Mutations in a minibinder against ribose 5-phosphate isomerase B

A tyrosine, set on a helix beside a valine and a histidine, is the most distinctive residue of this site on ribose 5-phosphate isomerase B. Nearby, a loop runs into a second helix that carries nonpolar residues and a glutamate. All structures and outcomes here are computational predictions, and none has been tested experimentally.

Target sequence: MKIAIGGDHAGFGLKDDLKTLIESLGHEVEDMGACSTEPSDYPDFARSVGEAVRDGRVERGILVCGSGAGVTVAANKIRGVRATLAHDVYTAHQGVEHDDVNVITMGARIIGPAIATEVVTAFLKAKFSGEERHVRRLNKVLELEAEN

Starting binder sequence: SSGFTPEEDEQQREAQERTLLRIGLTFKNNPEMKDDLEDFLRFIKEMDESSPYGEHYRIVRDTVEQ

Backbone model:
């Protein structure tokens, strides 16, 4: 898959480690920044990753910030993005399988590189189930987006 | 480049293992969650096979399948 990754200054180091992991799993990764530990604003990276997903330039996105909370909010403002904060492998897996999540977010101050590695692995291996109940519920989420 | 020591990372993996055990045993002990249990065990098997930390997933699978 083609993957976009981004994050603010707090997520820079973990984002850099995750790029190597994503490539090792056989995916292509595009780094949307930040490119240093200099202070930066998380909505800028939510925008660039989210737009890449919305516009179909990449299949999925990953955002790494201090806690992940704010960048989740920002990413979900972009049409076509279904973002979830994922600090455990089950949430990352289920978000894709049941809810067609296409962006995960995480906090570099919350989880270390070992858990982040496992979370990203689970996220990238998961596929949307296509089961009737999951499609029905996804369509209701899409209706909410279209109406607002 | 993380602010986490190897001991802290291992503690996080152990905490995740305990969480996965709770989830799996909840599904196993509730017959209405049979489909969730099957999905869960398939997921755990995939992680056991693909993760460098596969021991944690194998423990979960073995315990839930007993």
């Amino acid at each position: 898959m083609k993957i976009a990754i981004g994050g603010d200054h707090a997520g820079f180091g973990l984002k850099d480690d995750l790029k190597t992991l994503i490539e090792s799993l056989g995916h292509e990764v595009e780094d949307m920044g930040a490119c240093s530990t200099e202070p930066s604003d998380y909505p800028d990276f939510a925008r660039s990753v989210g737009e890449a997903v919305r516009d179909g330039r990449v299949e999925r996105g990953i955002l790494v910030c201090g806690s992940g909370a704010g960048v989740t909010v920002a990413a979900n403002k972009i049409r076509g993005v279904r973002a979830t904060l994922a600090h455990d492998v089950y949430t990352a897996h289920q978000g894709v399988e049941h809810d067609d999540v296409n962006v995960i977010t995480m906090g570099a101050r919350i989880i270390g590189p070992a858990i982040a590695t496992e979370v990203v692995t689970a996220f990238l291996k998961a596929k949307f189930s296509g089961e009737e109940r999951h499609v029905r519920r996804l369509n209701k989420v899409l209706e909410l987006e279209a109406e607002n | 480049s993380s602010g986490f020591t190897p001991e802290e990372d291992e503690q996080q993996r152990e905490a995740q293992e305990r969480t996965l055990l709770r989830i799996g045993l909840t599904f196993k002990n509730n017959p209405e969650m049979k489909d969730d249990l099957e999905d869960f065990l398939r997921f755990i098997k995939e992680m056991d096979e693909s993760s460098p930390y596969g021991e944690h997933y194998r423990i979960v699978r073995d315990t839930v399948e007993q």

The 66-residue binder began with its N-terminal loop and first helix against target residues R109 to I115. Its first two helices met target V89 and Y90, and its S51 and Y57 hydrogen-bonded to target E118. Every mutation was in the binder, and each trial was compared with the baseline, the best design up to that point.

In trial 1, F4Y with Q12E gave an interaction predicted to gain strength over the baseline. In the binder's loop, F4 had touched target R109 to G112, whereas Y4 lay on G112 and P113. In the first helix, Q12 had hydrogen-bonded to the target backbone at I110 and G112, while E12 did so at G112 and A114. A carboxylate plausibly suits this start of a target helix, where backbone NH groups are available. Neither mutation was isolated, and both were carried forward.

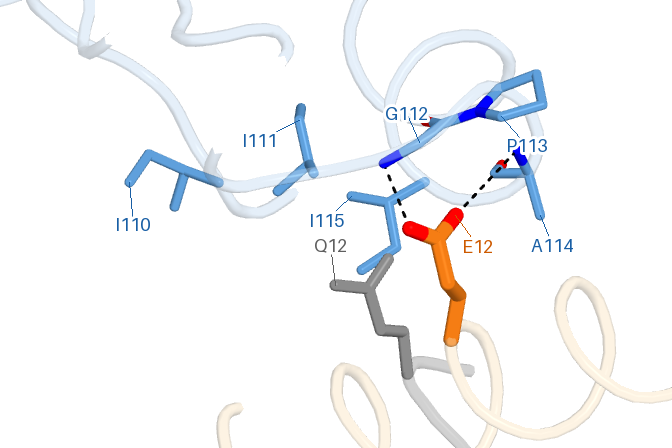
Q12E beside target I110 to I115, with the old side chain gray, the new one orange and target residues blue. In every panel, a dashed line is a polar contact in that particular model; the text follows the consensus of the predictions, so the two can differ.

Trial 2 combined Y4F, E12D, Q16M and I23L, yielding a weaker predicted hit than the baseline. The shorter D12 lost the backbone hydrogen bonds and touched only target I115. M16 gave up the bond from Q16 to the backbone of target V89 but reached E118. F4 added target I111, and L23 stayed on Y90. The lost bonds may have mattered, but the effects could not be separated.

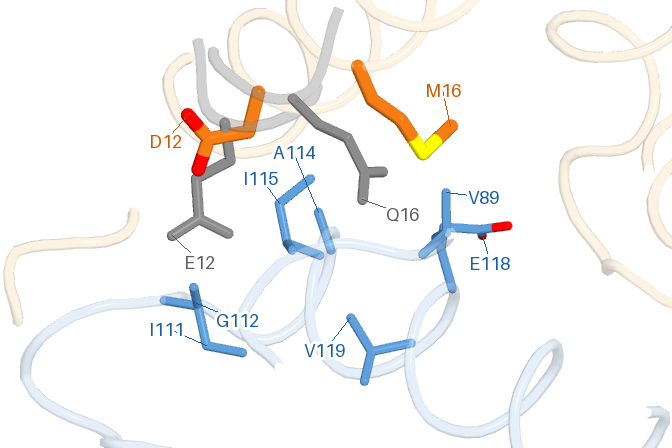
Q16M and E12D near target V89, G112, I115 and E118.

Swapped into the baseline in trial 3, S51N and Y57F were predicted to impair binding. In the binder's later loop, N51 preserved the hydrogen bond to target E118. In the third helix, F57 could only rest against that glutamate. Removing a hydroxyl partner from the carboxylate was a likely cost, although N51 may have contributed.

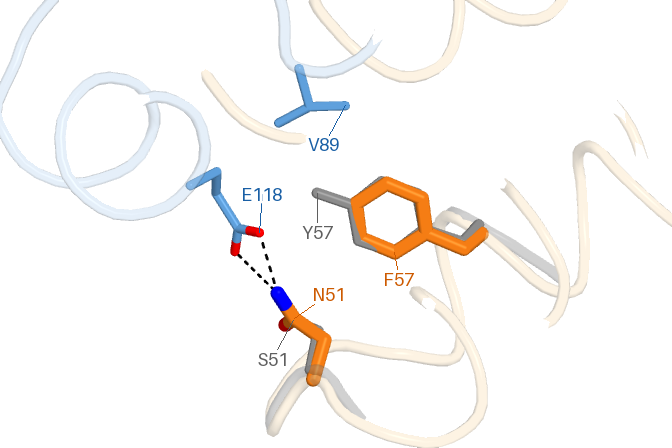
Y57F and S51N with target V89 and E118.

In trial 4, the D9N variant was predicted to bind more strongly than the baseline, and the mutation was retained. Both side chains, in the first helix, touched target A114, so contacts did not explain the gain. A neutral amide may be easier to accommodate than a charge beside this nonpolar residue.

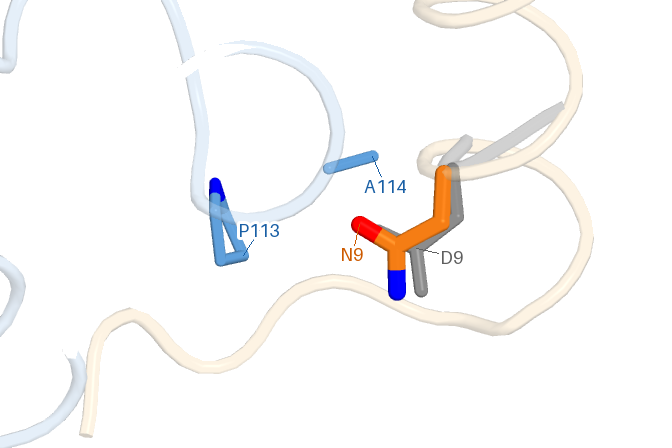
D9N next to target P113 and A114.

Trial 5 introduced S2N, N9M, E12D and Q16H, and the modelled interaction lost strength. N2 lacked the hydrogen bonds that S2 had made to target D17. M9 extended to target P113, and H16 added D88 while keeping the bond to V89. This time D12 bonded to the target backbone at G112, A114 and I115, so aspartate could reach that site, but the combination still fared worse.

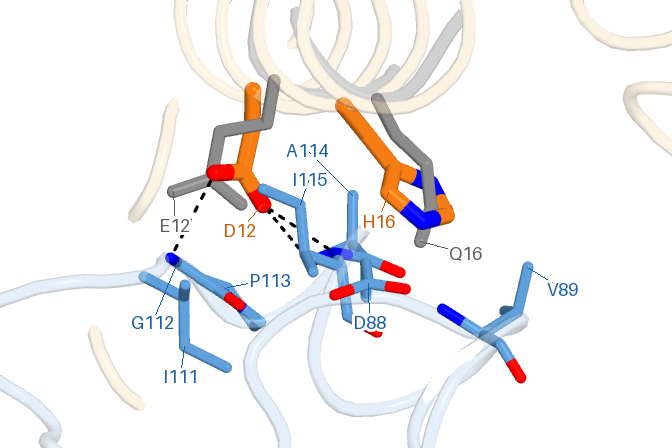
E12D and Q16H near target D88, V89 and I111 to I115.

The binder with R13M, in trial 6, was a stronger predicted hit and became the baseline. From the first helix, R13 had touched only target A114, whereas M13 spread over A114, I115 and E118. Binder E12 and Y53 also gained contact with A114. A flexible, nonpolar chain appeared to cover this patch better than a charged one.

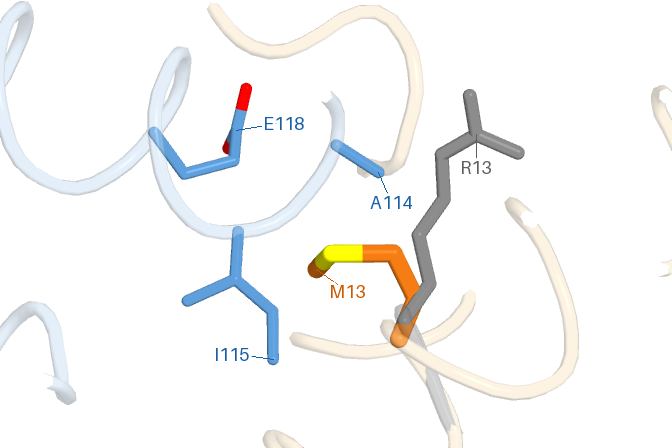
R13M against target A114, I115 and E118.

Placed in the baseline in trial 7, M13Q was predicted to impair binding severely. Q13 hydrogen-bonded to the backbone of target A114 but lost the packing of methionine, and binder E12 lost its bonds to A114 and I115. Since the two side chains are similar in length, the result suggested that nonpolar character mattered here.

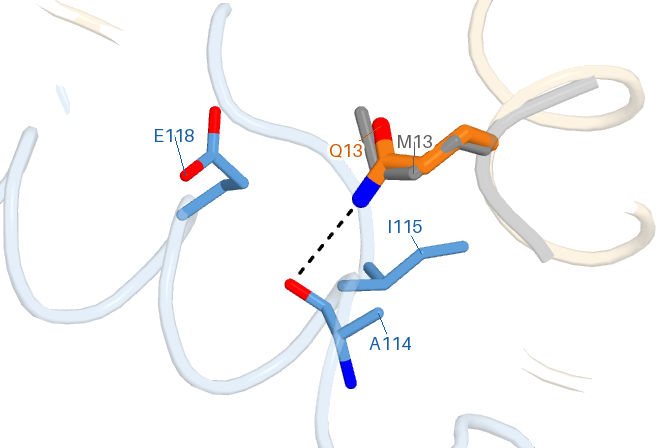
M13Q against target A114, I115 and E118.

In trial 8, the variant with Y4A, E12K, F43Y and Y53R was probably a far weaker binder than the baseline, by prediction. It had no reliable modelled placement, so its contacts were unknown. The mutations removed aromatic rings that had met target P113 and A114, added a hydroxyl near V89 and Y90, and reversed the charge at the start of the target helix. Any of these could have contributed.

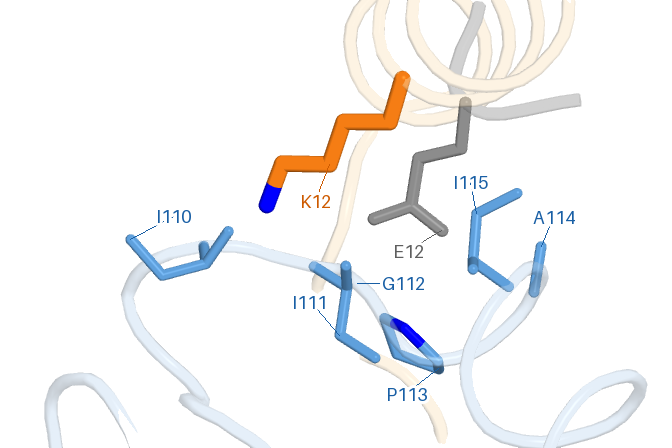
E12K beside target I110 to I115.

With Y4L alone, in trial 9, the predicted interaction lost strength. Y4 had covered target G112 and P113, but L4 touched only P113, and binder E12 lost its bond to A114. A new salt bridge between binder R42 and target E97 did not compensate. A flat ring may lie better than a branched chain over glycine and proline.

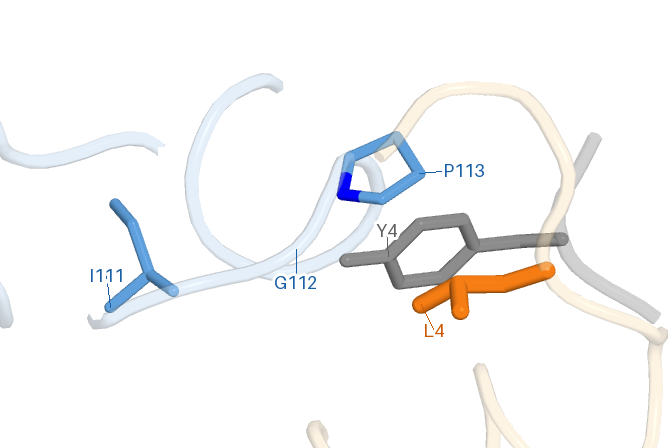
Y4L near target I111, G112 and P113.

Trial 10 tested F43L, which gave a stronger predicted hit and was kept. In the second helix, L43 retained the contacts of F43 with target V89, Y90 and H93, but not A122. The salt bridge from binder R42 to target E97 appeared here too. The smaller side chain may have let the helix settle more comfortably, although the contacts gave no clear explanation.

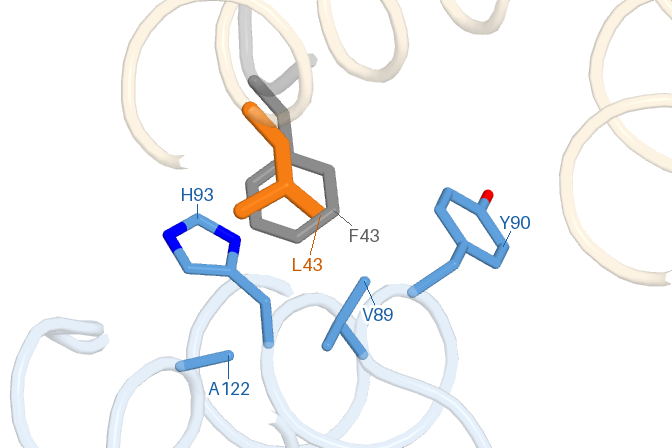
F43L among target V89, Y90, H93 and A122.

Introduced together in trial 11, Y4T, M13A, S50Q and Y57T sharply impaired predicted binding, and the model could not place the binder with confidence. S50 had only grazed target K125. The other mutations shortened side chains that had engaged target G112, P113, A114 and E118, which probably stripped away too much of the interface at once.

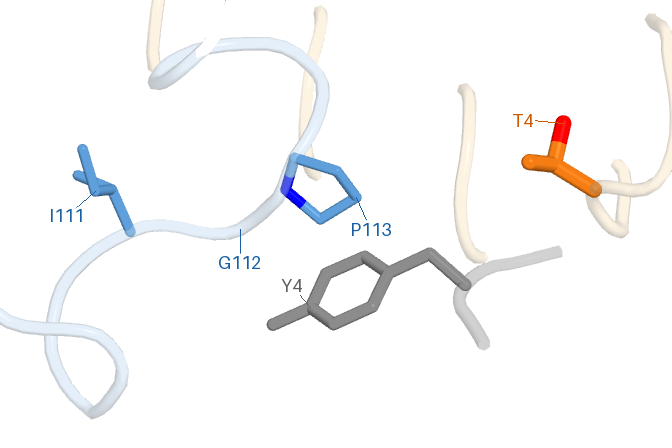
Y4T near target I111 to P113, with the variant laid onto the earlier design's pose.

In trial 12, the variant carrying Y4A, F27E, P52K and Y57R was expected to bind much more weakly than the baseline. Its position on the target was again uncertain. Y4A removed the ring from target P113, and F27E put a charge where phenylalanine had met Y90. Positive residues replaced P52, which had brushed target E118, and Y57, which had bonded to it. Offering that glutamate opposite charges evidently did not rescue the combination.

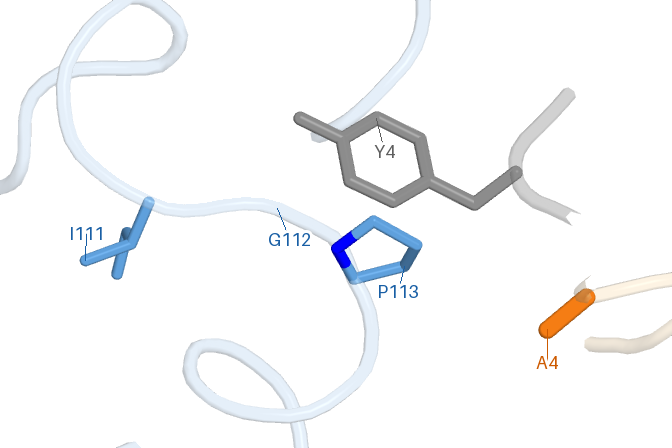
Y4A near target I111 to P113, with the variant superimposed on the earlier design's pose.

With L20F, in trial 13, the modelled interaction lost a great deal of strength. Both side chains, in the first helix, rested on target V89. Binder T19 lost contact with target D88, while binder M47 gained contact with V89. These small shifts hardly explained so large a loss, but the ring may have been too bulky for the space.

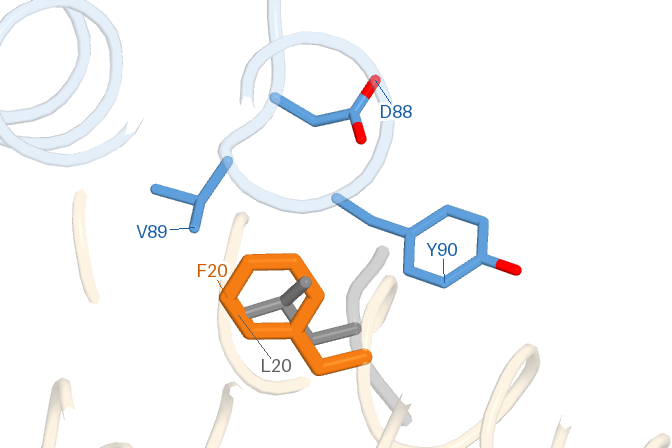
L20F beside target D88, V89 and Y90.

The binder with N9W and M47N, in trial 14, was a far weaker predicted hit. W9 reached target P113 as well as A114. In the second helix, N47 left target E118, where M47 had packed, and only skimmed V89. Binder S2 lost a hydrogen bond to target D17, L20 left V89, and Y53 left A114. Either the added bulk or the loss of methionine could have disturbed the fit.

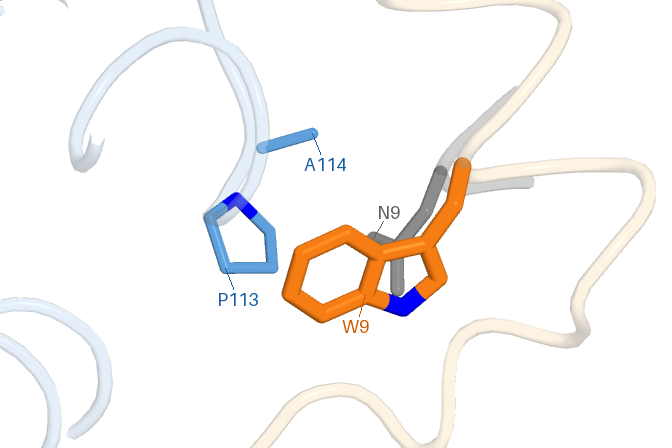
N9W next to target P113 and A114.

Swapped in for trial 15, N9Y was predicted to impair binding. Like tryptophan, tyrosine added contact with target P113, and binder S2 again lost a hydrogen bond to target D17. A large side chain at position 9 may crowd the N-terminal loop, which also rests on P113.

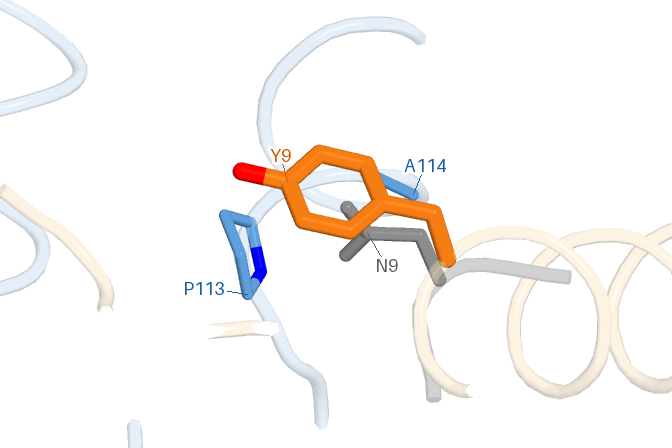
N9Y next to target P113 and A114.

In trial 16, the variant with E12H and Y57E was computed to be much weaker than the baseline, and no dependable binding pose emerged. E12H removed the carboxylate that had bonded to the target backbone at G112, A114 and I115. Y57E replaced a hydrogen-bond donor to target E118 with a like charge. Both were plausible liabilities.

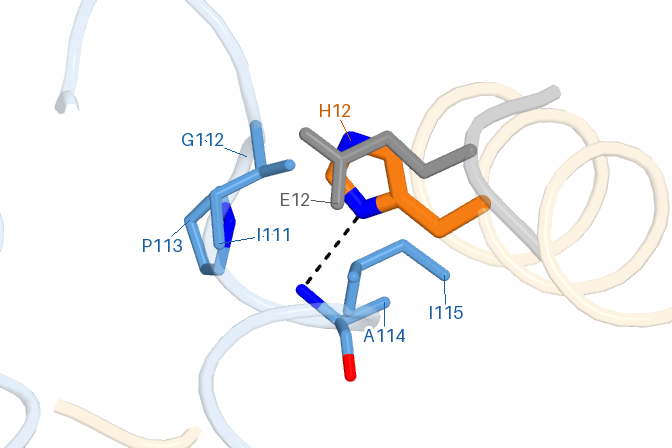
E12H beside target I111 to I115.

With D36K, in trial 17, the predicted interaction kept about the strength of the baseline, and the mutation was not retained. Neither side chain at this second-helix position made a persistent target contact, which probably explained why reversing the charge mattered so little.

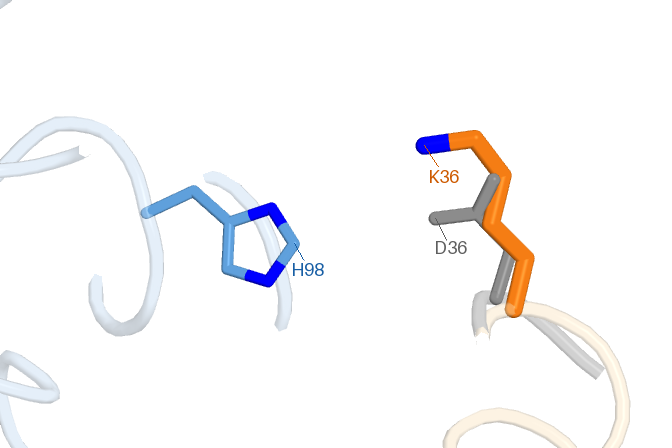
D36K with target H98.

Trial 18 combined Q16M, L20I, E46D and S50M, giving a stronger predicted hit, and all were retained. Q16 had by then touched target D88 and I115, and M16 added V89 and E118. I20 stayed on V89. M50 lay against target T121 and K125, where serine had made only slight contact. D46 traded a glancing contact with target H93 for one with K125, and the salt bridge from binder R42 disappeared. Broader methionine packing was a plausible source of the gain, but no mutation was isolated, and Q16M had also been part of the weaker variant in trial 2.

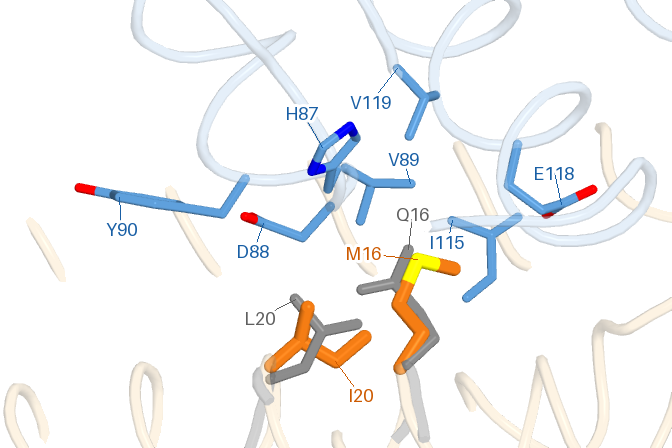
Q16M and L20I near target D88, V89, Y90, I115 and E118.

That variant was the best overall. It had a confidently modelled interface and was predicted to bind far better than the starting design. It carried F4Y, D9N, Q12E, R13M, Q16M, L20I, F43L, E46D and S50M.

Final binder sequence: SSGYTPEENEQEMEAMERTILRIGLTFKNNPEMKDDLEDFLRLIKDMDEMSPYGEHYRIVRDTVEQ

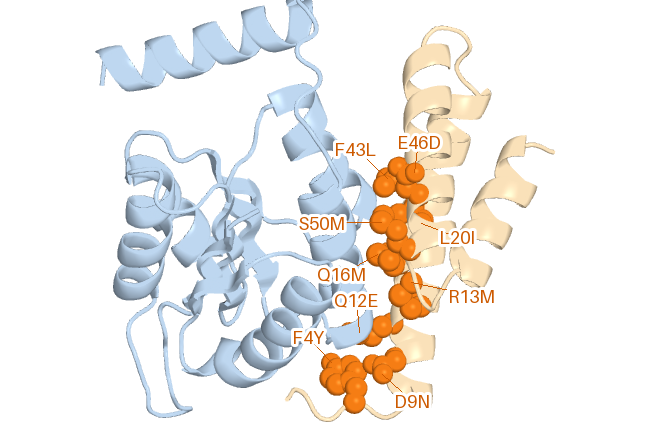
The final complex, with the target pale blue, the binder pale orange and side chains that differ from the start as orange spheres.

For this target, the predictions favor nonpolar coverage combined with well-placed hydrogen bonds. Around the start of the target helix, they favor an aromatic ring at binder position 4 over G112 and P113, a small neutral residue at 9, and methionine at 13 on A114. Glutamate at 12 bonded to the backbone there, though it was never varied alone. Target V89 and Y90 appear to suit aliphatic residues at binder positions 20 and 43, supported by binder I23, F27 and F40. On evidence from combined mutations, the predictions also favor hydroxyl donors at 51 and 57 for target E118, and methionines at 16, 47 and 50 to cover the surface from V89 to K125. They argue against large rings at 9 and 20, phenylalanine in place of leucine at 43, polar residues at 13, and removing several interface aromatics together.